# A helical minibinder against a tail fiber assembly protein

The surface covered by the binder lay mostly along a helical stretch of its target, a tail fiber assembly protein from Pseudomonadota. Small alanines ran into a patch of methionine and leucine, bordered by glutamates and lysines, and a nearby loop supplied a proline, a tryptophan and another lysine.

Target sequence: MPDSKGNTPSIGWTFKKGIFSPPPLTEDELEKNNEKAIAANSAMKQLLMEEASKEISIFQDAVDLDMAKDEEALALPKWKKYRVLLSRVDANVAEPVSWPEKP

Starting binder, 79 residues: SSKEREKLEKRLEKLLEEILEQQSSPNVHQLAREIIRLIKKKELKRYYKPAKILAAALAENAKEMKKELESLLEEIAAQ

Folding the sequences together gives this model.
């Protein structure tokens, strides 16, 4: 039976104790996977930063114009703290990032 | 047209949910969830580039999903 993803063994796989194992990744493949992981983390940080900046801008305008609902006025400092924490995250890494919790 | 884009975005959301079910990479999961959130909020211009990056970040065993995602994004861009 193929595995759950439909993969079958091919050339370069090893067989030990009844189990097929794929060949190890080459240095080029490891480098490319590393770059993909960094790109995903960088994209995530950019998305979260843009969202935080948009929320802050809108809530700040509402406060400045005396149009803020109570919940918006309470949310503003929480979003500002979140954006500060987020700005300090190093997303130029391949490892999964622990993102600050959204307000 | 706005209706055609909405249909394509629903298909995109469904495909992203399939990606979440089948992909084990935490980086892919985190990004896919945020893209889904942007789609639901109708943040049209904000999800496209991250979705292209997500497609490029899919594992080698997800070639069909990658092709489907890229094709769907091209259809959305044509709207």
């Amino acid at each position: 039976m193929p595995d759950s993803k439909g993969n079958t063994p091919s050339i370069g796989w090893t067989f030990k104790k009844g189990i097929f194992s794929p060949p190890p990744l080459t240095e080029d493949e490891l480098e490319k996977n590393n770059e993909k992981a960094i790109a995903a983390n960088s994209a995530m940080k950019q998305l979260l930063m843009e969202e935080a900046s948009k929320e802050i801008s809108i809530f700040q305008d509402a406060v400045d114009l005396d149009m803020a609902k109570d919940e918006e006025a309470l949310a503003l400092p929480k979003w500002k703290k979140y954006r500060v924490l987020l700005s300090r995250v190093d997303a130029n890494v391949a490892e999964p990032v622990s993102w600050p919790e959204k307000p | 047209s706005s209706k055609e884009r909405e249909k394509l975005e629903k298909r995109l959301e469904k495909l992203l949910e399939e990606i979440l079910e089948q992909q084990s990479s935490p980086n892919v999961h985190q990004l896919a969830r945020e893209i889904i959130r942007l789609i639901k909020k109708k943040e049209l211009k904000r999800y496209y580039k991250p979705a292209k990056i997500l497609a490029a970040a899919l594992a080698e065993n997800a070639k069909e999903m990658k092709k489907e995602l890229e094709s769907l994004l091209e259809e959305i861009a044509a709207q």

Each candidate was made from the best design so far, called the current lead, and compared with it. All structures and binding effects came from computation, not experiment.

## 1. Pro26Asp

Pro26, in the binder's second helix, rested against target Pro96. Predicted binding of the Pro26Asp variant paralleled that of the current lead, which was retained. Aspartate touched the same residue, suggesting that this contact did not require a proline ring.

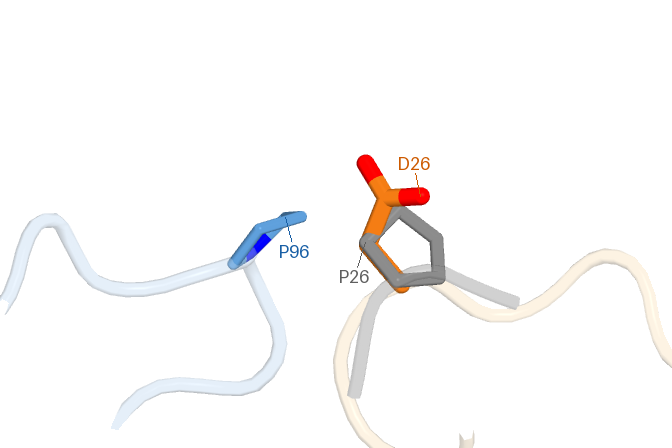
Pro26Asp beside target Pro96, with the old side chain gray, the new one orange and the target residue blue. In every panel, a dashed line is a polar contact in that particular model; the text counts only contacts that most of the models share.

## 2. Ala57Glu

Ala57, in the binder's third helix, only grazed target Lys36. The computed change in binding for Ala57Glu was a large decrease, and no reliable pose emerged. Although glutamate can pair with lysine, its charge may have been poorly accommodated beside the nonpolar target Ala40.

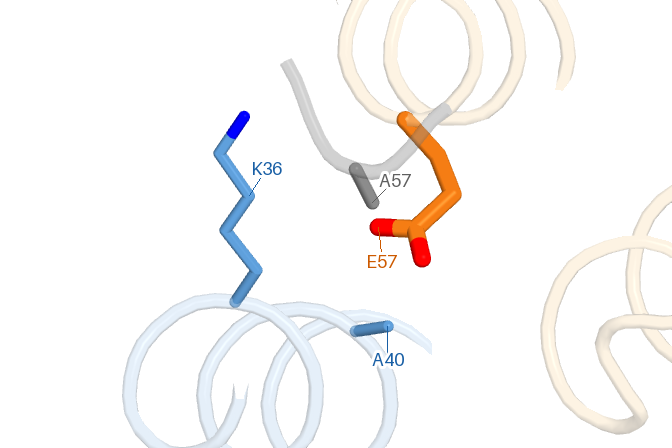
Ala57Glu with target Lys36 and Ala40.

## 3. Asn27Phe and Arg46Lys

Binder Asn27, in the second helix, hydrogen-bonded to the backbone of target Ala37 and Ala94. Binder Arg46, in the third, bonded to the backbone of target Leu47, lay against Glu50 and Glu51, and formed a salt bridge with Glu50.

Together, Asn27Phe and Arg46Lys sharply reduced predicted affinity and left the binder's placement uncertain. A phenyl ring cannot replace an amide's hydrogen bonds, a plausible cost, but this candidate did not separate the edits.

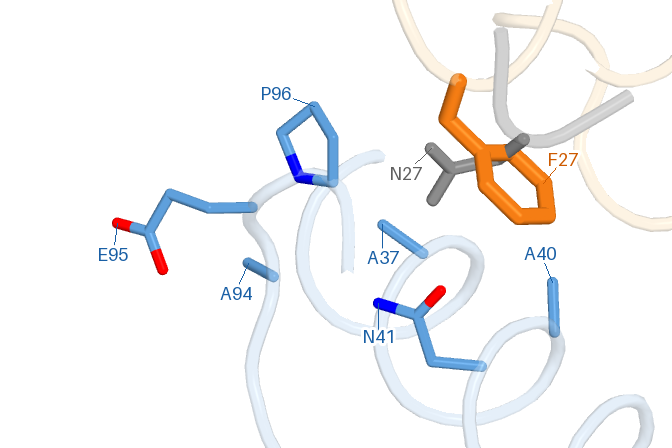
Asn27Phe amid target residues including Ala37, Ala40, Ala94 and Pro96.

## 4. Glu34Asp

From the binder's second helix, Glu34 touched target Met44 and Leu48 and formed a salt bridge with Lys102, close to the like charge of Glu51. Modelled binding strength for Glu34Asp seemed far lower than for the current lead. The new contacts were unresolved, but a side chain one carbon shorter may have struggled to reach both the nonpolar patch and the lysine.

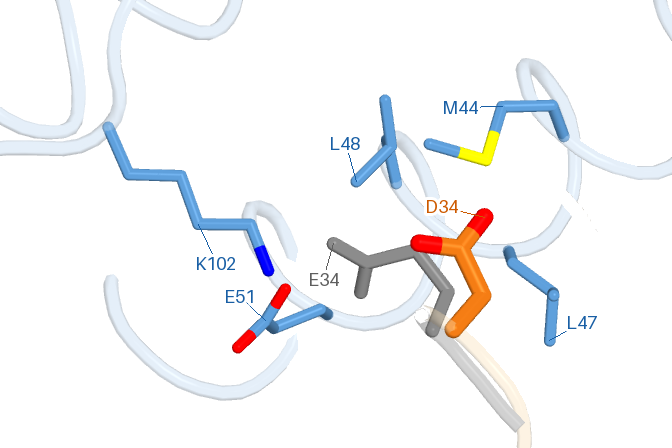
Glu34Asp laid onto the earlier pose, with target Met44, Leu47, Leu48, Glu51 and Lys102.

## 5. Asn61Met

Asn61, in the binder's third helix, made only glancing contact with target Lys5. Applied to the current lead, Asn61Met was predicted to disfavor binding. No dependable structure resulted, and so marginal an original contact did not explain the loss.

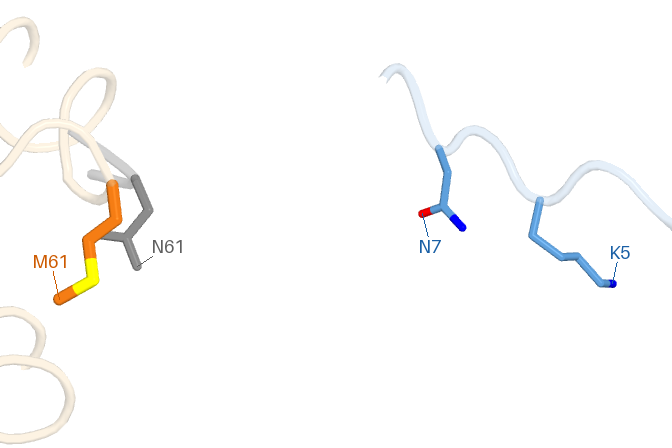
Asn61Met with target Lys5 and Asn7.

## 6. Leu31Ala

Leu31, in the binder's second helix, covered target Ala40 and Ala43. In predicted binding, Leu31Ala underperformed the current lead by a wide margin, with no well-defined pose. Small target residues leave room for a partner to fill, and trimming the leucine probably opened a gap.

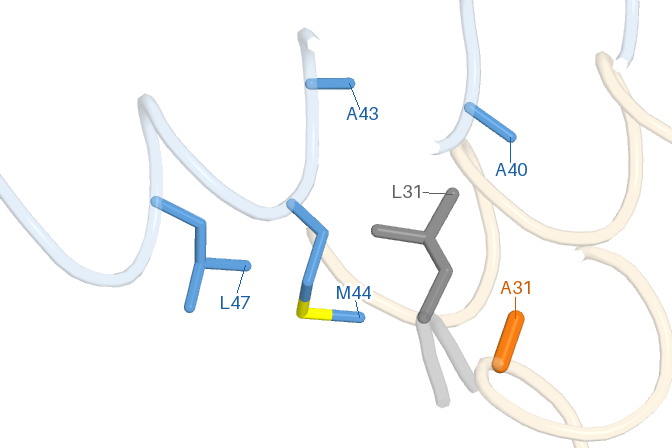
Leu31Ala with target Ala40, Ala43, Met44 and Leu47.

## 7. Leu44Ala

Leu44, in the binder's third helix, had no persistent contact with the target. For Leu44Ala, the computed change in binding was essentially none, and the current lead stayed. Alanine likewise made no lasting contact, while binder Ile53 lost touch with target Ala39 at little apparent cost.

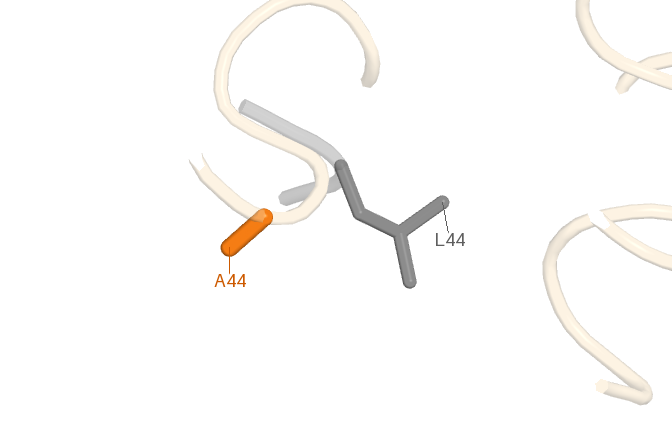
Leu44Ala, with no target residue near enough to draw.

## 8. Gln30Lys

Gln30, in the binder's second helix, leaned on target Met44 and hydrogen-bonded to Trp99 and the backbone of Val97. Gln30Lys reduced predicted affinity, and the complex could not be modelled with confidence. Lysine cannot accept a hydrogen bond as glutamine can, and its charge probably suited these largely nonpolar surroundings poorly.

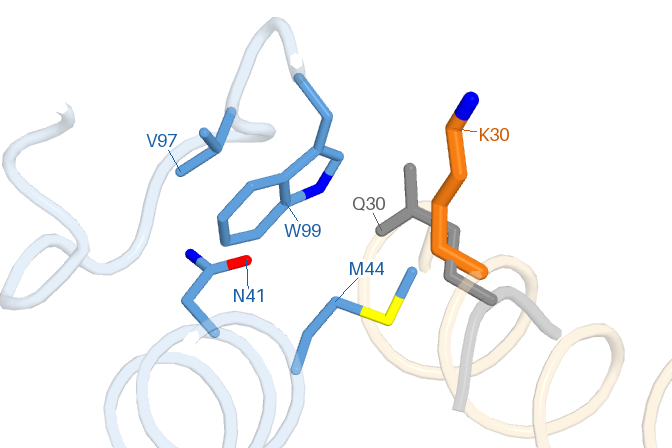
Gln30Lys with target Asn41, Met44, Val97 and Trp99.

## 9. Ala57Leu

Ala57Leu replaced the binder alanine that just brushed target Lys36. Modelled binding strength seemed far higher than for the current lead, and this candidate took its place.

Leucine settled against target Lys36 and Ala40. Elsewhere, binder Arg46 gained contact with target Lys54, and binder Ile53 lost target Ala39. Given the earlier result with glutamate, the site appeared to reward nonpolar bulk, which could cover both an alanine and the hydrocarbon stem of a lysine.

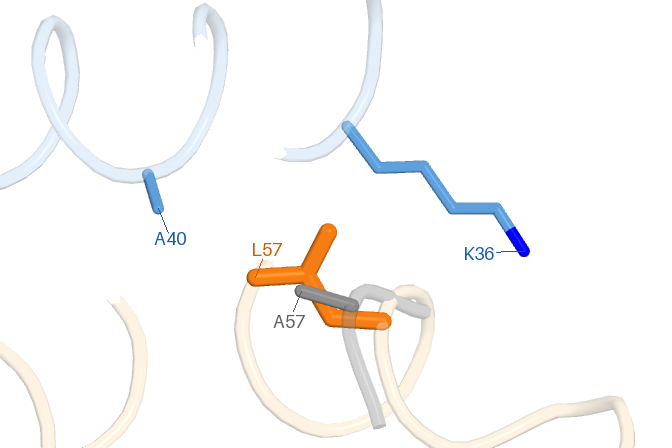
Ala57Leu with target Lys36 and Ala40.

## 10. Leu31Met

In the current lead, now carrying Leu57, binder Leu31 touched target Ala43. Applied there, Leu31Met strongly disfavored computed binding and gave no trustworthy pose. Since both alanine and flexible methionine fared poorly, leucine's branched shape may have mattered in addition to its hydrophobicity.

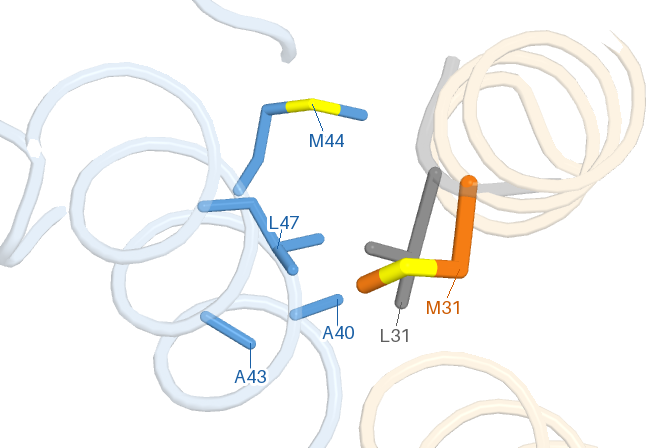
Leu31Met with target Ala40, Ala43, Met44 and Leu47.

## 11. Gln30Met and Pro50Glu

Binder Gln30 still hydrogen-bonded to target Trp99 and the Val97 backbone, while Pro50, in the binder's third helix, met target Leu47. The variant with Gln30Met and Pro50Glu outperformed the current lead in predicted binding, and both edits were carried forward.

Met30 nestled among target Ala40, Met44 and Trp99. Binder Glu50 touched target Leu47 and, despite their like charges, target Glu50. The pose shifted: binder Pro26 left target Pro96, and binder Asn27 exchanged its hydrogen bonds for contact with target Ala40. Binder Arg46 gained a backbone hydrogen bond to target Lys54, and binder Glu43 neared target Glu55.

Better nonpolar packing at position 30 or removal of a proline from a helix could have helped, but neither edit was tested alone.

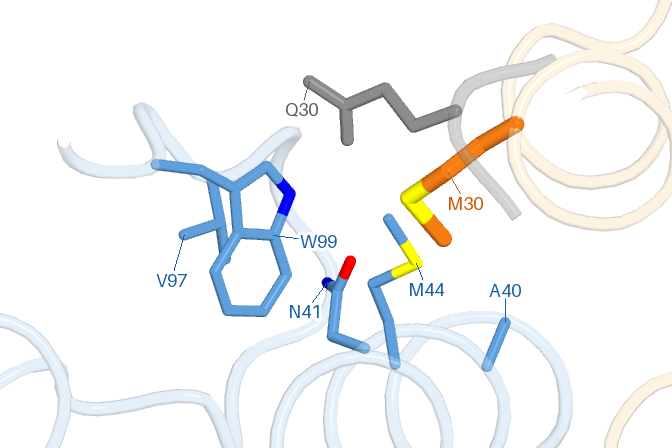
Gln30Met with target Ala40, Asn41, Met44, Val97 and Trp99.

## 12. Glu43Ala and Arg46Gln

In the binder's third helix, Glu43 sat near the like charges of target Glu51 and Glu55, and Arg46 had its backbone hydrogen bond to target Lys54. The computed change in binding for Glu43Ala with Arg46Gln was a large decrease, and the new contacts could not be established. Losing a positive charge near an acidic surface may have outweighed any relief of repulsion, although either edit could have been responsible.

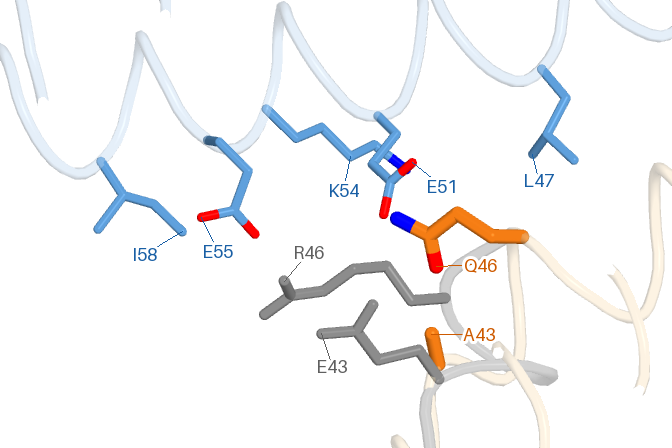
Arg46Gln and Glu43Ala laid onto the earlier pose, with target Leu47, Glu51, Lys54, Glu55 and Ile58.

## 13. Arg46Tyr

Arg46Tyr put an aromatic ring at the binder position that made the backbone hydrogen bond to target Lys54. The edit greatly reduced predicted affinity. Tyrosine lay against target Glu50 and Lys54, but binder Tyr47 lost its contact with that lysine, and binder Glu50 lost target Glu50. The ring seemingly gained contacts at its neighbors' expense, while also removing a positive charge.

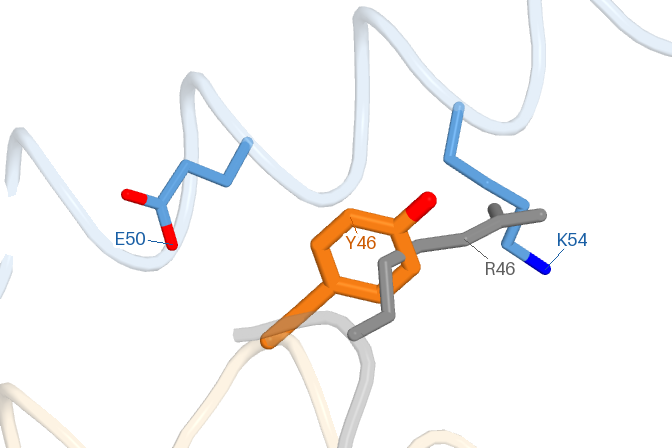
Arg46Tyr with target Glu50 and Lys54, the old binder laid onto the new pose.

## 14. Glu60Ile

Glu60, in the binder's third helix, scarcely reached target Lys36. Modelled binding strength for Glu60Ile seemed far lower than for the current lead, and the pose remained uncertain. Opposite charges attract even without close packing, so the glutamate may have contributed more than its faint contact implied.

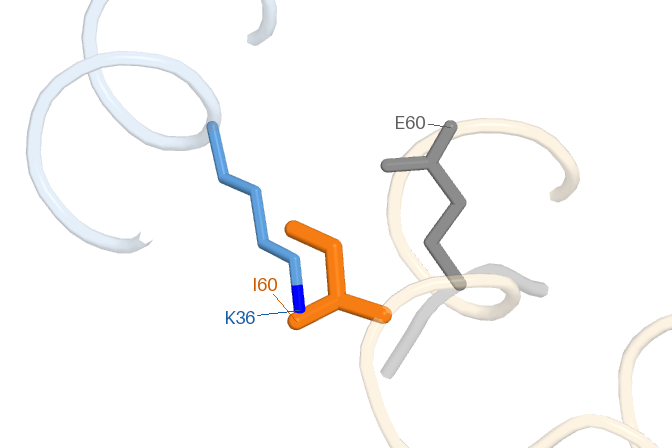
Glu60Ile laid onto the earlier pose, with target Lys36.

## 15. Leu38Phe

Leu38, in the binder's second helix, pressed against target Leu47. Applied to the current lead, Leu38Phe was predicted to disfavor binding strongly. No reliable arrangement was found, but the larger, rigid ring may have crowded a close fit between leucines.

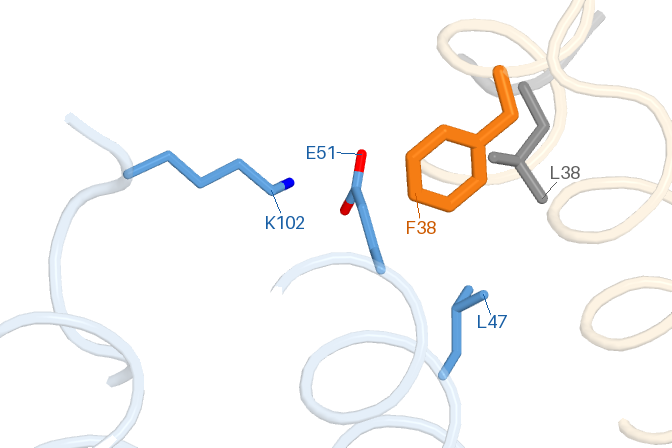
Leu38Phe laid onto the earlier pose, with target Leu47, Glu51 and Lys102.

## 16. Arg46Lys

Arg46Lys, here on its own, replaced the binder arginine with the backbone hydrogen bond to target Lys54. The variant's predicted binding outperformed that of the current lead, and the edit was kept.

Lysine held no consistent contact with the target, so contacts did not explain the gain. Unlike glutamine or tyrosine, it preserved a positive charge, perhaps useful at a distance. The result cast suspicion on Asn27Phe in candidate 3, although the surrounding sequence and pose had since changed.

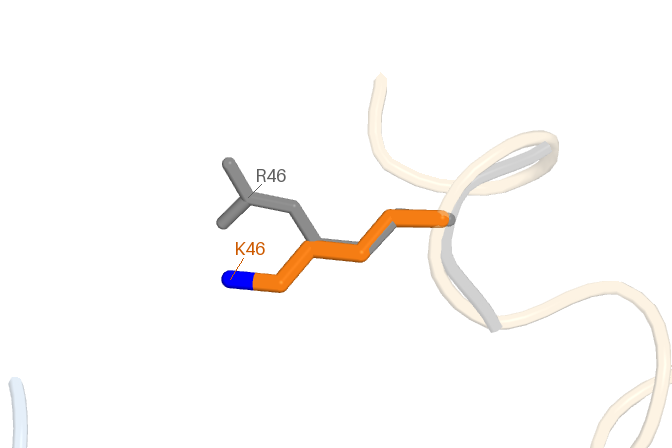
Arg46Lys, the old binder laid onto the new pose, with no target residue near enough to draw.

## The best design and what the predictions favored

Candidate 16 ranked highest, combining Gln30Met, Arg46Lys, Pro50Glu and Ala57Leu. Its predicted binding was far better than that of the starting binder, and its interface was modelled with confidence.

Final sequence: SSKEREKLEKRLEKLLEEILEQQSSPNVHMLAREIIRLIKKKELKKYYKEAKILAALLAENAKEMKKELESLLEEIAAQ

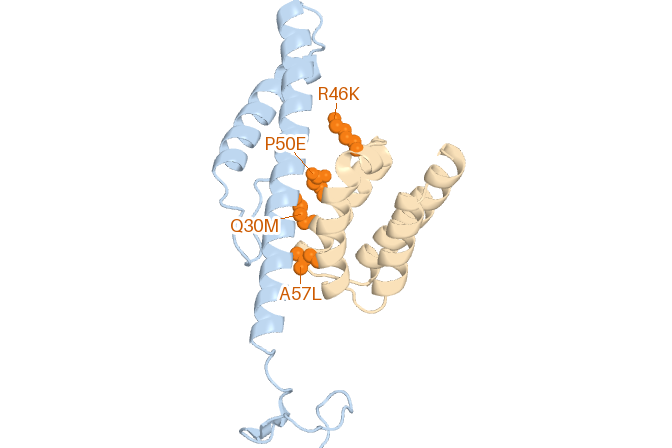
The final complex, with the target pale blue, the binder pale orange and the side chains that differ from the start as orange spheres.

The predictions favored a nonpolar center of well-fitted side chains. Binder Ile53, Leu54 and Leu57 covered the target's alanine-rich stretch around Ala40, with leucine at 57 giving the clearest gain from a single edit. Binder Met30 met target Met44, Leu48 and Trp99, while binder Leu38, Tyr47, Glu50 and Leu54 gathered around target Leu47.

Around that center they favored complementary polar groups. Binder Glu34, Glu43 and Glu60 paired with target Lys102, Lys54 and Lys36, respectively, and binder Arg37 with target Glu51. Binder Tyr47 hydrogen-bonded to target Glu50, and binder Glu50 to target Gln46. Lysine was the preferred residue among those tried at binder position 46.

The binder changes to avoid, by these predictions, were adding charge at 30 or 57, shortening Glu34, exchanging Leu31 for alanine or methionine, placing aromatic rings at 38 or 46, and making the peripheral positions 60 and 61 nonpolar.